A nanobody against a MerR family transcriptional regulator

Our target was a MerR family transcriptional regulator from Actinomycetota, possibly a single domain of it. The site was a largely hydrophobic patch made of helices and a neighbouring loop.

The target sequence: MGRAADLLGVQPAFLRSLDAAGLLTPDRSAGGQRRYSRAELTLAIRVRELLDQNMPLIAAIRIVSLEHQLAVAHQRITHLEHNTDSPHNTPTNPDTATH

The starting nanobody: EVQLVESGGGLVQAGESLRLSCAASGSIHLILSMGWYRQPPGKQREGVAAINLFEFETYAESVKGRFAISKANAKNTVYLQMNSLRPEDTAVYYCKVTTFFSEYWGQGTQVTVSS

In silico complex, binder last:
């Protein structure tokens, strides 16, 4: 926990506070130590950045959650637009080549 | 004040499925996590599954691959799909909701799986 947090520039105590609030879902190692995924650490770093801009914690958490949901929605829209903007292309099975 | 309404429990045969739901209502500001705990007969309450604000899911090892948690944000509702039920899944299942300010627990719903 501490070494991974130090490498990503977040304090272990900050990660624990997010965990206690139910925002992180640490996996357990064989020794019962808490482990956080890169995705969780990335979101925690984003929350920390907003706090450093004097944003209240509840607002920072809400903004990061909304940013995440928006990114997912944009990916879904892009996928749907790609499917509707790509006319149906029935693969043609070429007849046997002459050689 | 947050109130939790659990539903979906009951008596089923081994191998069958149940879906639990838990709807949160009242003065809700920001739900950070929703999840399910269970207390088997004569044993301590244990975590089953949870889903957080970022949709990260956690499962107890004994239920991975059989249970699936999901939520409906517009309804402040969490669901637990329980497939391939076993007699050892027999327990009182409790919903837990964590907001920024407090934790809330449901009253519990009985799930009984007969062999």
């Amino acid at each position: 926990m501490g070494r991974a947090a130090d490498l990503l520039g977040v304090q272990p105590a900050f990660l624990r506070s997010l965990d206690a609030a139910g925002l992180l879902t640490p996996d357990r190692s064989a020794g019962g130590q808490r482990r956080y995924s890169r995705a969780e650490l990335t979101l925690a770093i984003r929350v920390r950045e907003l706090l450093d801009q004097n944003m209240p914690l509840i607002a920072a958490i809400r903004i990061v959650s909304l940013e995440h949901q928006l990114a997912v929605a944009h990916q879904r829209i892009t996928h749907l637009e790609h499917n509707t903007d790509s006319p149906h292309n029935t693969p043609t099975n070429p007849d046997t080549a002459t050689h | 004040e947050v109130q939790l309404v659990e539903s979906g429990g009951g008596l089923v045969q081994a191998g069958e499925s149940l879906r639990l739901s838990c709807a949160a209502s009242g003065s809700i500001h920001l739900i950070l996590s929703m999840g399910w705990y269970r207390q088997p007969p004569g044993k301590q309450r244990e975590g089953v599954a949870a889903i957080n604000l970022f949709e990260f899911e956690t499962y107890a090892e004994s239920v991975k691959g059989r249970f699936a948690i999901s939520k409906a944000n517009a309804k402040n509702t969490v669901y637990l799909q329980m497939n391939s039920l076993r007699p050892e899944d027999t327990a009182v299942y409790y919903c837990k909701v964590t907001t920024f300010f407090s934790e809330y627990w449901g009253q519990g719903t009985q799930v009984t799986v007969s062999s």

Every structure and binding effect here is a computed best guess, and none was measured. Numbering runs sequentially along each chain, with no antibody scheme.

At the outset, the binder's CDR1 placed Leu30 against target Ile58, and Leu32 and Ser33 beside the target loop running from Gly22 to Thr25. CDR2 met that loop too, and laid its Phe54 and Phe56 on the helices. From CDR3, Phe100 rested on target Leu57, Ile58 and Ile61. Each variant was compared with the parent sequence, meaning the best design up to that point.

Variant 1. Under F54D, F56A and F100L, predicted affinity moved downward. In the parent sequence, Phe54 lay on target Leu23, Leu43, Val64 and Ser65, and Phe56 on target Ala39, Glu40 and Leu43. The variant had no reliable pose, but removing three aromatic rings and bringing a charge to a greasy surface plausibly cost packing.

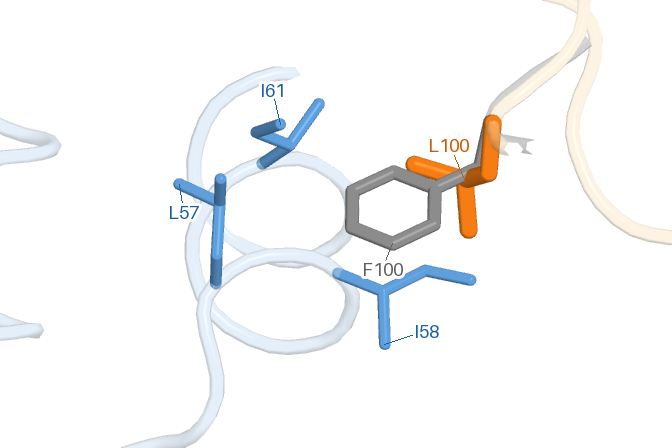
F100L laid onto the parent pose, with the old side chain gray, the new one orange, and target Leu57, Ile58 and Ile61 blue. Each close-up shows one of several predicted models, with close polar atoms joined by dashes; the description keeps to bonds found in a majority of the models.

Variant 2. Together, S33I, L53S and F100W were a predicted loss for binding. Binder Ser33 had touched target Gly22, and binder Leu53 had touched target Leu23 and Ser65. Serine offers less hydrophobic surface than leucine, and tryptophan needs more room than phenylalanine, but the pose was too uncertain to test either explanation.

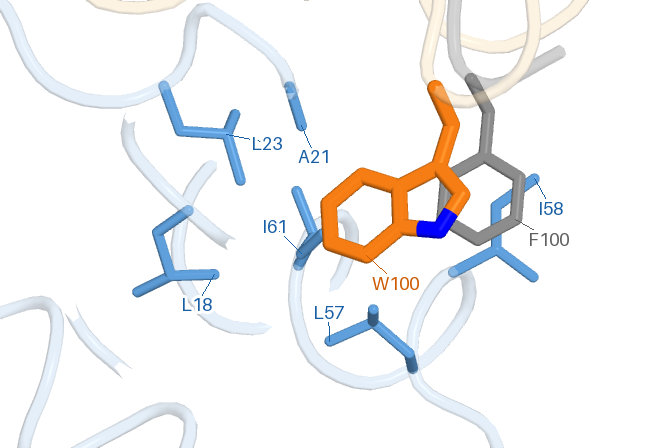
F100W laid onto the parent pose, among target Leu18, Ala21, Leu23, Leu57, Ile58 and Ile61.

Variant 3. The swaps were L32S, L53I and F100L, and the modelled hold on the target was neither tighter nor looser. Binder Leu32 had leaned on target Ala21 and Leu23. With no dependable new pose, we cannot say why shrinking it and Phe100 was tolerated. The parent sequence stayed.

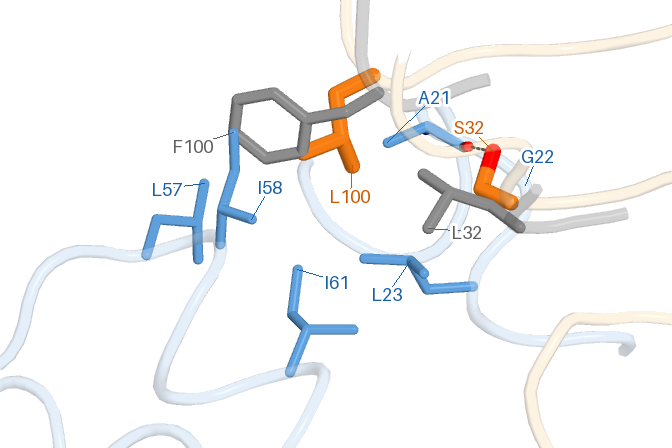
F100L and L32S beside target Ala21 to Leu23, Leu57, Ile58 and Ile61.

Variant 4. With L32S and T58P in place, predicted binding was weaker than for the parent sequence. Binder Thr58 had rested on target Thr25. Proline may have strained the CDR2 backbone while serine gave up hydrophobic contact, though the variant could not be placed with confidence.

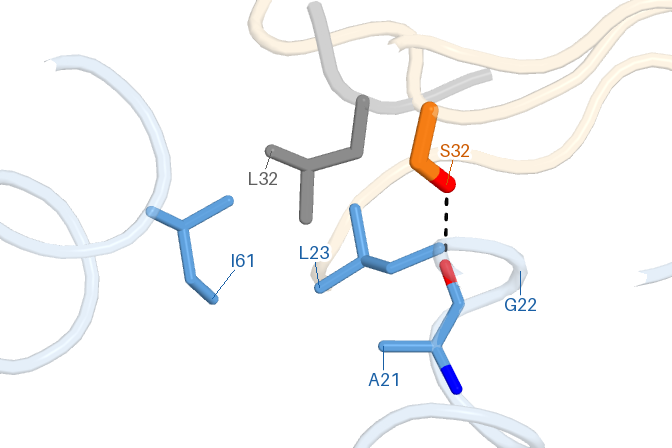
L32S near target Ala21, Gly22, Leu23 and Ile61.

Variant 5. Versus the parent sequence, a binder carrying S33Q, L53I and T58K was predicted to bind far better. Its Ile53 kept target Ser65 but traded target Leu23 for Ile61, so the branched side chain may have suited that helix. Binder Gln33 only grazed target Gly22, and binder Lys58 met target Thr25 as threonine had. No swap can take the credit alone, and all three went into the new parent sequence.

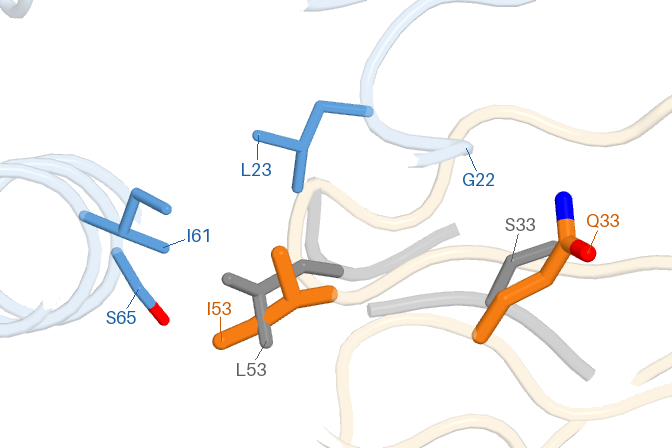
L53I and S33Q with target Gly22, Leu23, Ile61 and Ser65.

Variant 6. Owing to H29S and N52T, the modelled complex strengthened. Binder Asn52 had hydrogen-bonded to the backbone of target Gly22 and Leu23. Threonine kept the bond and packing at Leu23 and also reached target Leu24. Nearby, binder Phe56 picked up Leu24 too, and binder Glu57 gained a backbone hydrogen bond to target Thr25. That suggests a closer fit of CDR2 along the loop, although binder position 29, without steady contact before or after, may have helped indirectly. Both swaps were carried forward.

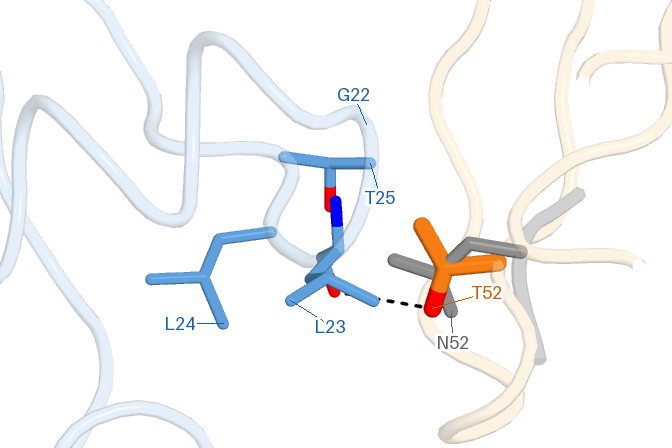
N52T against target Gly22 to Thr25.

Variant 7. Under L30F, E55R and F100Y, computed affinity moved sharply downward. In the parent sequence, Leu30 now nestled against target Ile58, Ile61 and Arg62, while Glu55 just brushed target His68. No trustworthy pose emerged, so crowding by the larger side chains and the reversed charge remain only possible causes.

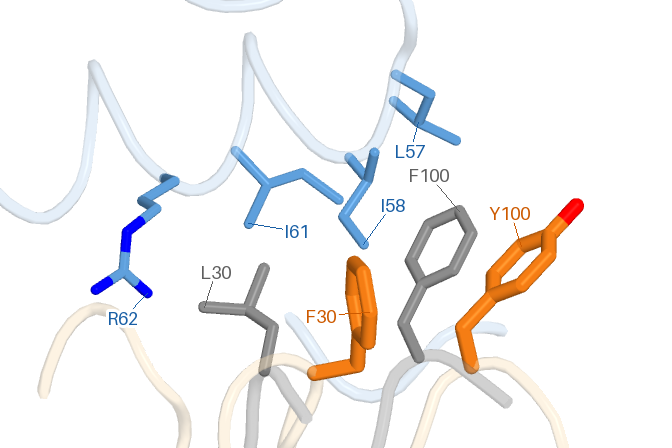
F100Y and L30F laid onto the parent pose, by target Leu57, Ile58, Ile61 and Arg62.

Variant 8. The pair T52N and E55N was a loss for predicted binding. Binder Asn52 regained its hydrogen bond to target Gly22 but left target Leu24, and binder Asn55 made no lasting contact. The binder's Leu30, Leu32 and Phe56 also let go of target Ile58, Ile61 and Leu24, respectively. Packing seems to have mattered more than the recovered bond.

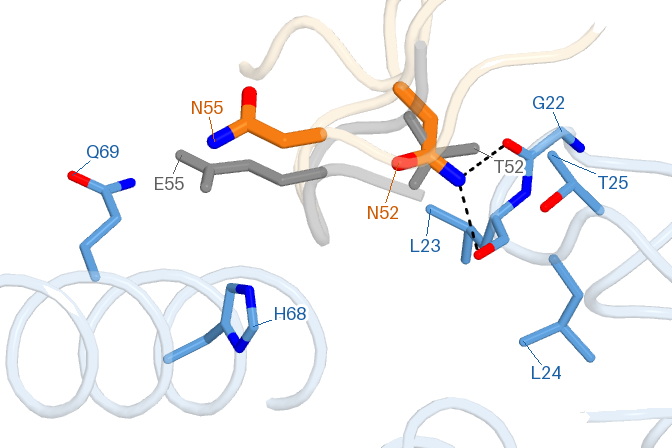
T52N and E55N with target Gly22 to Thr25, His68 and Gln69.

Variant 9. Here the swaps were L30Q, L32F and E55S, and the predicted hold was far looser. Binder Leu32 had bridged target Leu23 and Ile61, with binder Leu30 also on Ile61. A polar amide and a bulky ring may have fitted that patch poorly, but the new arrangement was unresolved.

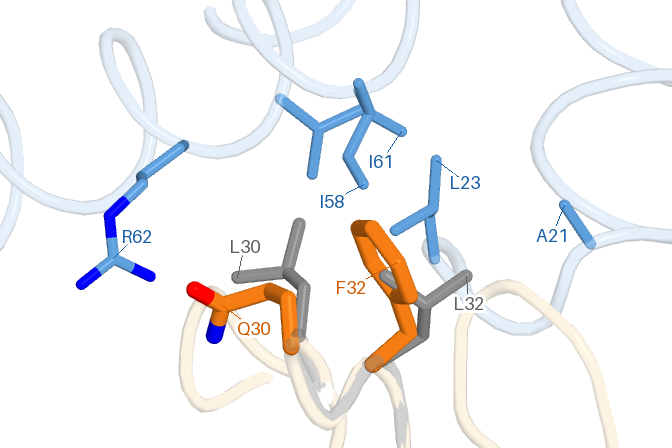
L32F and L30Q laid onto the parent pose, near target Ala21, Leu23, Ile58, Ile61 and Arg62.

Variant 10. With E57I, F100L and S102D in place, modelled binding was much weaker. The binder shifted: its Ile57 lacked the backbone bond to target Thr25, and its Phe101 left target Ile58. Binder Leu100 kept target Leu57 and found a backbone hydrogen bond to target Ser17, but lost target Ile58 and Ile61. Binder position 102 had no steady contact either way. The grip had apparently slipped on both loop and helix.

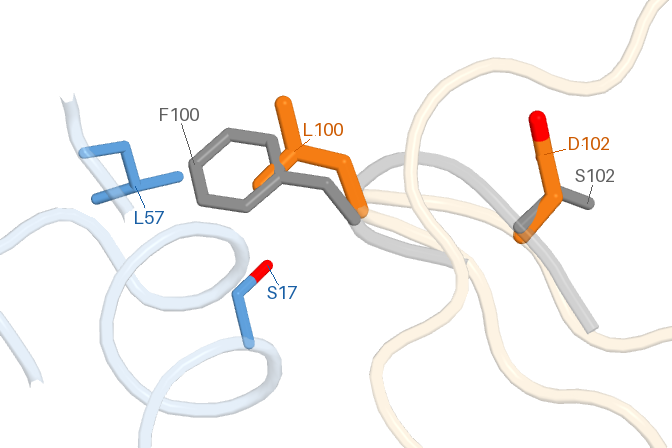
F100L and S102D with target Ser17 and Leu57, the old binder laid onto the new pose.

Variant 11. Compared with the parent sequence, the combination of T52N, F56M and F100L was expected to bind far worse. Binder Phe56 had spanned target Leu24, Thr25, Ala39, Glu40 and Leu43, whereas the narrower methionine reached only Ala39 and Glu40. The binder's Asn52 missed target Leu24, its Ile53 and Leu100 missed target Ile61, and its Glu57 lost the bond to target Thr25. A new contact from binder Phe54 to target His68 evidently could not compensate.

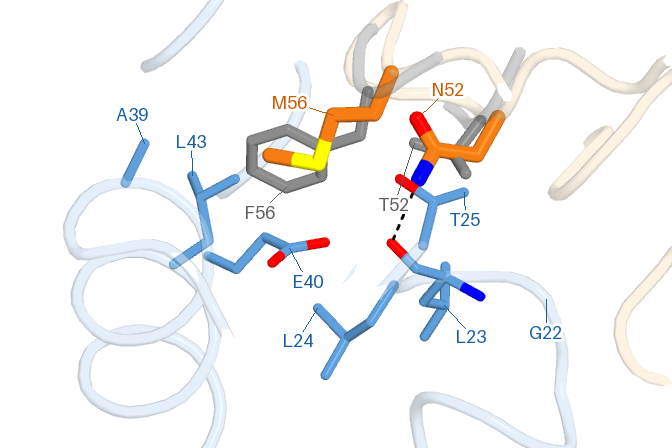
F56M and T52N beside target Gly22 to Thr25, Ala39, Glu40 and Leu43.

Variant 12. Owing to F56P and F101H, the predicted complex weakened greatly. Proline removed the ring that had joined the target's loop and helix, and histidine put a more polar ring where binder Phe101 had met target Ile58. Either could have mattered, and there was no credible pose to help decide.

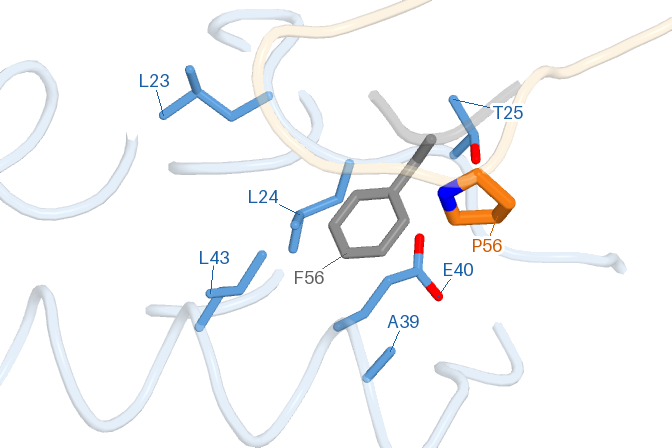
F56P laid onto the parent pose, with target Leu23 to Thr25, Ala39, Glu40 and Leu43.

Variant 13. Under T52N, E57I and F100L, predicted affinity fell steeply. Binder Asn52 bonded to target Gly22 but gave up target Leu24, and binder Ile57 merely skimmed target Thr25. Binder Leu100 retained only target Ile58, which binder Phe101 lost. Since Glu57 had made a backbone bond, its loss probably reflected a repositioned CDR2.

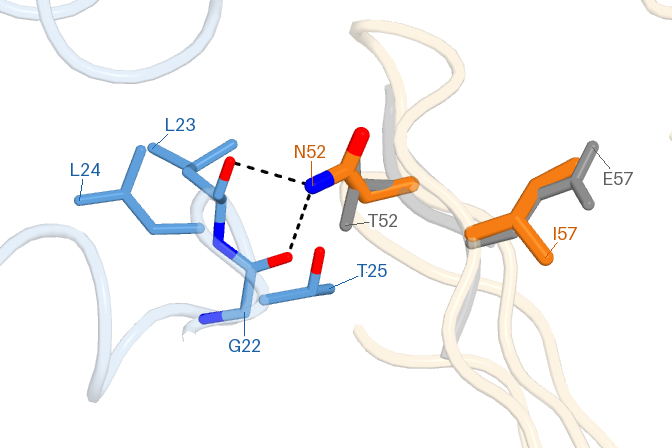
T52N and E57I along target Gly22 to Thr25.

Variant 14. Taken together, L30Y, L32K and F100P were a large loss for computed binding. All three original side chains had converged on target Ile61. The new pose was unreliable, but a bulky phenol, a charge and a proline were presumably poor replacements in that nonpolar cluster.

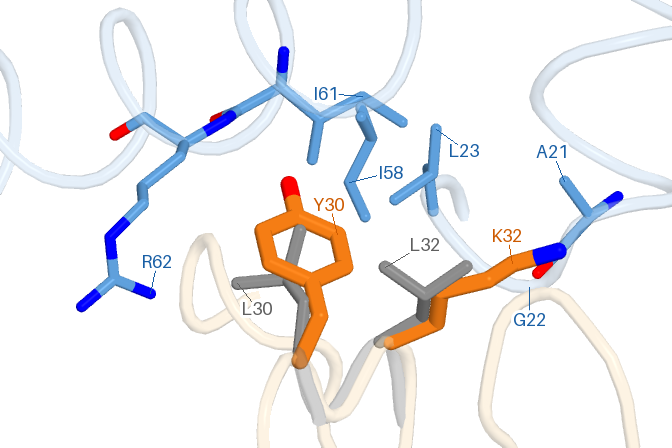
L32K and L30Y laid onto the parent pose, by target Ala21 to Leu23, Ile58, Ile61 and Arg62.

Variant 15. The change was L30D, L32S and F100L, and the modelled hold became much looser. Binder Asp30 scarcely reached target Ile58. Binder Ser32 hydrogen-bonded to the backbone of target Ala21 but left target Ile61, and the bond to target Thr25 disappeared. Binder Leu100 kept phenylalanine's partners, which casts suspicion on the polar CDR1 swaps without isolating them.

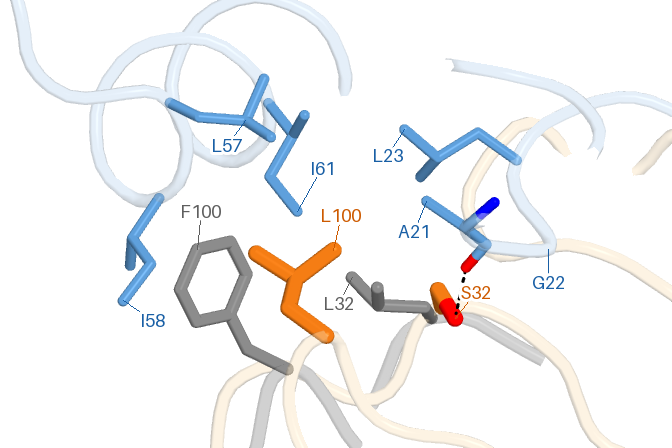
F100L and L32S with target Ala21 to Leu23, Leu57, Ile58 and Ile61.

Variant 16. With L30D, T52S and F100L in place, predicted binding was far weaker. Serine lacks the methyl group that may have helped binder Thr52 sit on target Leu23 and Leu24, and aspartate replaced a leucine in hydrophobic surroundings. Without a firm pose, those reasons remain conjecture.

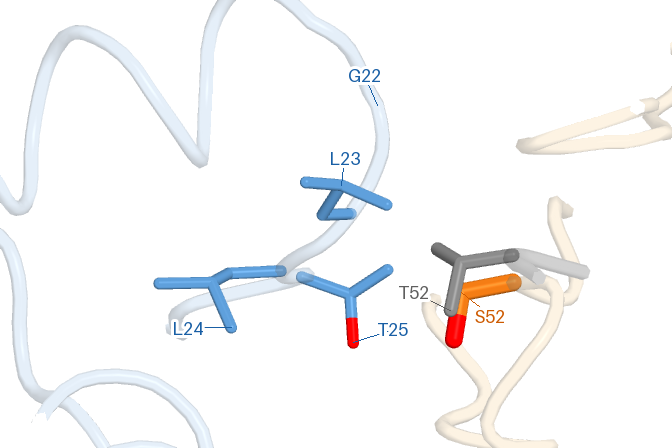
T52S beside target Gly22 to Thr25.

Variant 17. Against the parent sequence, a binder with L30W, F56K and E57S was predicted to bind much worse. Tryptophan may have been too large beside target Ile58 and Ile61, and lysine lacks the flat face that binder Phe56 had offered target Leu24 and Leu43. The new contacts could not be established.

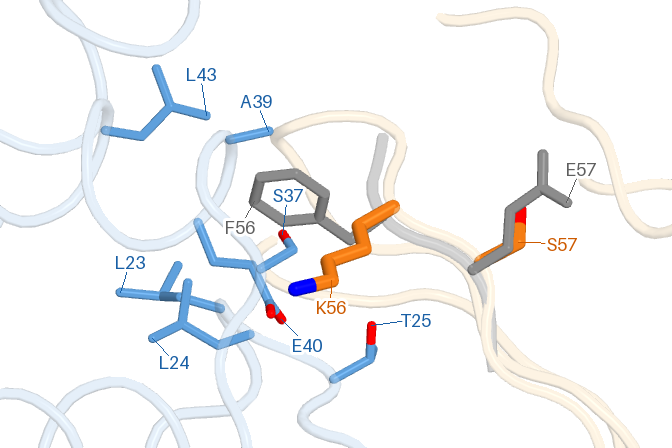
F56K and E57S laid onto the parent pose, near target Leu23 to Thr25, Ser37, Ala39, Glu40 and Leu43.

Variant 18. Owing to L30D, E57P and F100L, the computed complex weakened markedly. The binder adopted a different pose, with its Asp30 on target Leu57 and Ile58 and its Leu100 on target Phe14 and Leu57. Binder Pro57 no longer held target Thr25, perhaps because proline constrains the backbone and has no amide hydrogen to donate.

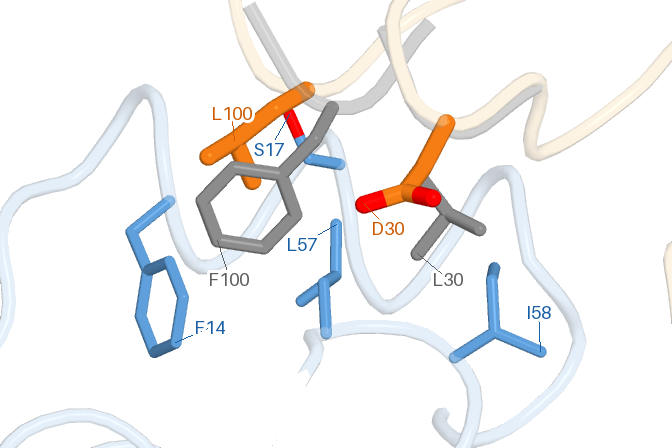
F100L and L30D with target Phe14, Ser17, Leu57 and Ile58, the old binder laid onto the new pose.

Variant 19. Under L30I, L32I and F54L, predicted affinity moved far downward. Binder Leu54 kept target Val64 and Ser65 but fell short of target Leu23 and Leu43. The binder's Ile30 and Phe100 lost target Ile61, and its Phe101 lost target Ile58. Its Ile32 added target Gly22 and its Glu55 settled on target His68, without rescuing it. Every swap stayed hydrophobic, so shape apparently mattered as well.

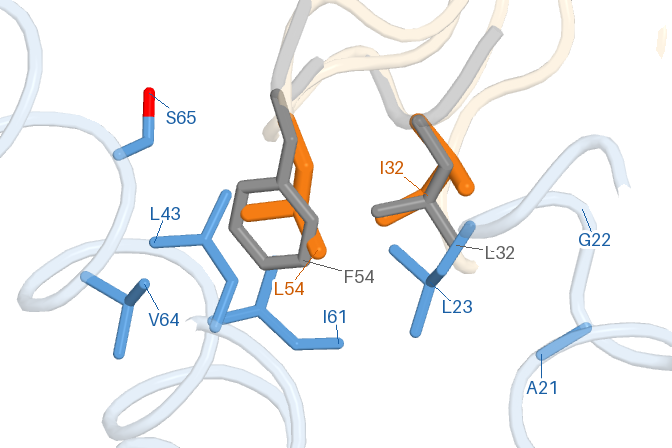
F54L and L32I among target Ala21 to Leu23, Leu43, Ile61, Val64 and Ser65.

The best design overall was variant 6, carrying H29S, S33Q, N52T, L53I and T58K. It was predicted to bind far better than the start, with moderate confidence in the interface.

Its sequence: EVQLVESGGGLVQAGESLRLSCAASGSISLILQMGWYRQPPGKQREGVAAITIFEFEKYAESVKGRFAISKANAKNTVYLQMNSLRPEDTAVYYCKVTTFFSEYWGQGTQVTVSS

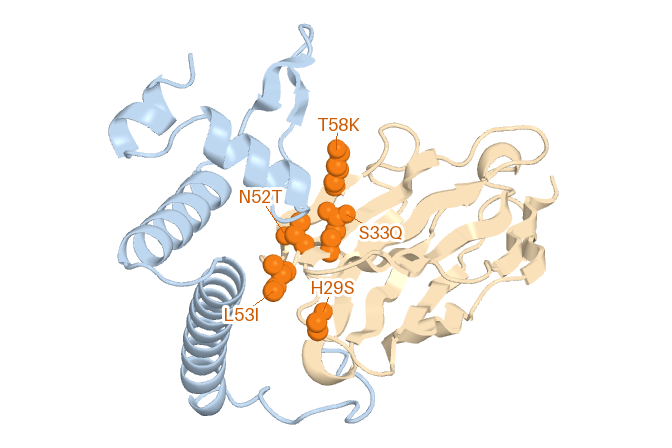
The whole final complex, with the target pale blue, the binder pale orange and the side chains that differ from the start as orange spheres.

So what does this target want? Along its loop, the predictions favored a close fit combining backbone hydrogen bonds with packing. The binder's compact Thr52 bonded to target Leu23 and touched target Leu24, while its Glu57 and Lys58 held target Thr25. In the final model, its Gln33 also bonded to target Gly22.

On the helices, the predictions favored a binder with aromatic rings at 54, 56, 100 and 101, leucines at 30 and 32, and isoleucine at 53, with target Ile61 as a hub. Because swaps always came in groups, each preference is an inference, and Ser32 and Leu100 were tolerated once, alongside Ile53 in the starting background. Otherwise, the predictions argued against combinations that shrank those rings, put polar or bulky residues at binder positions 30 and 32, or introduced proline at the interface.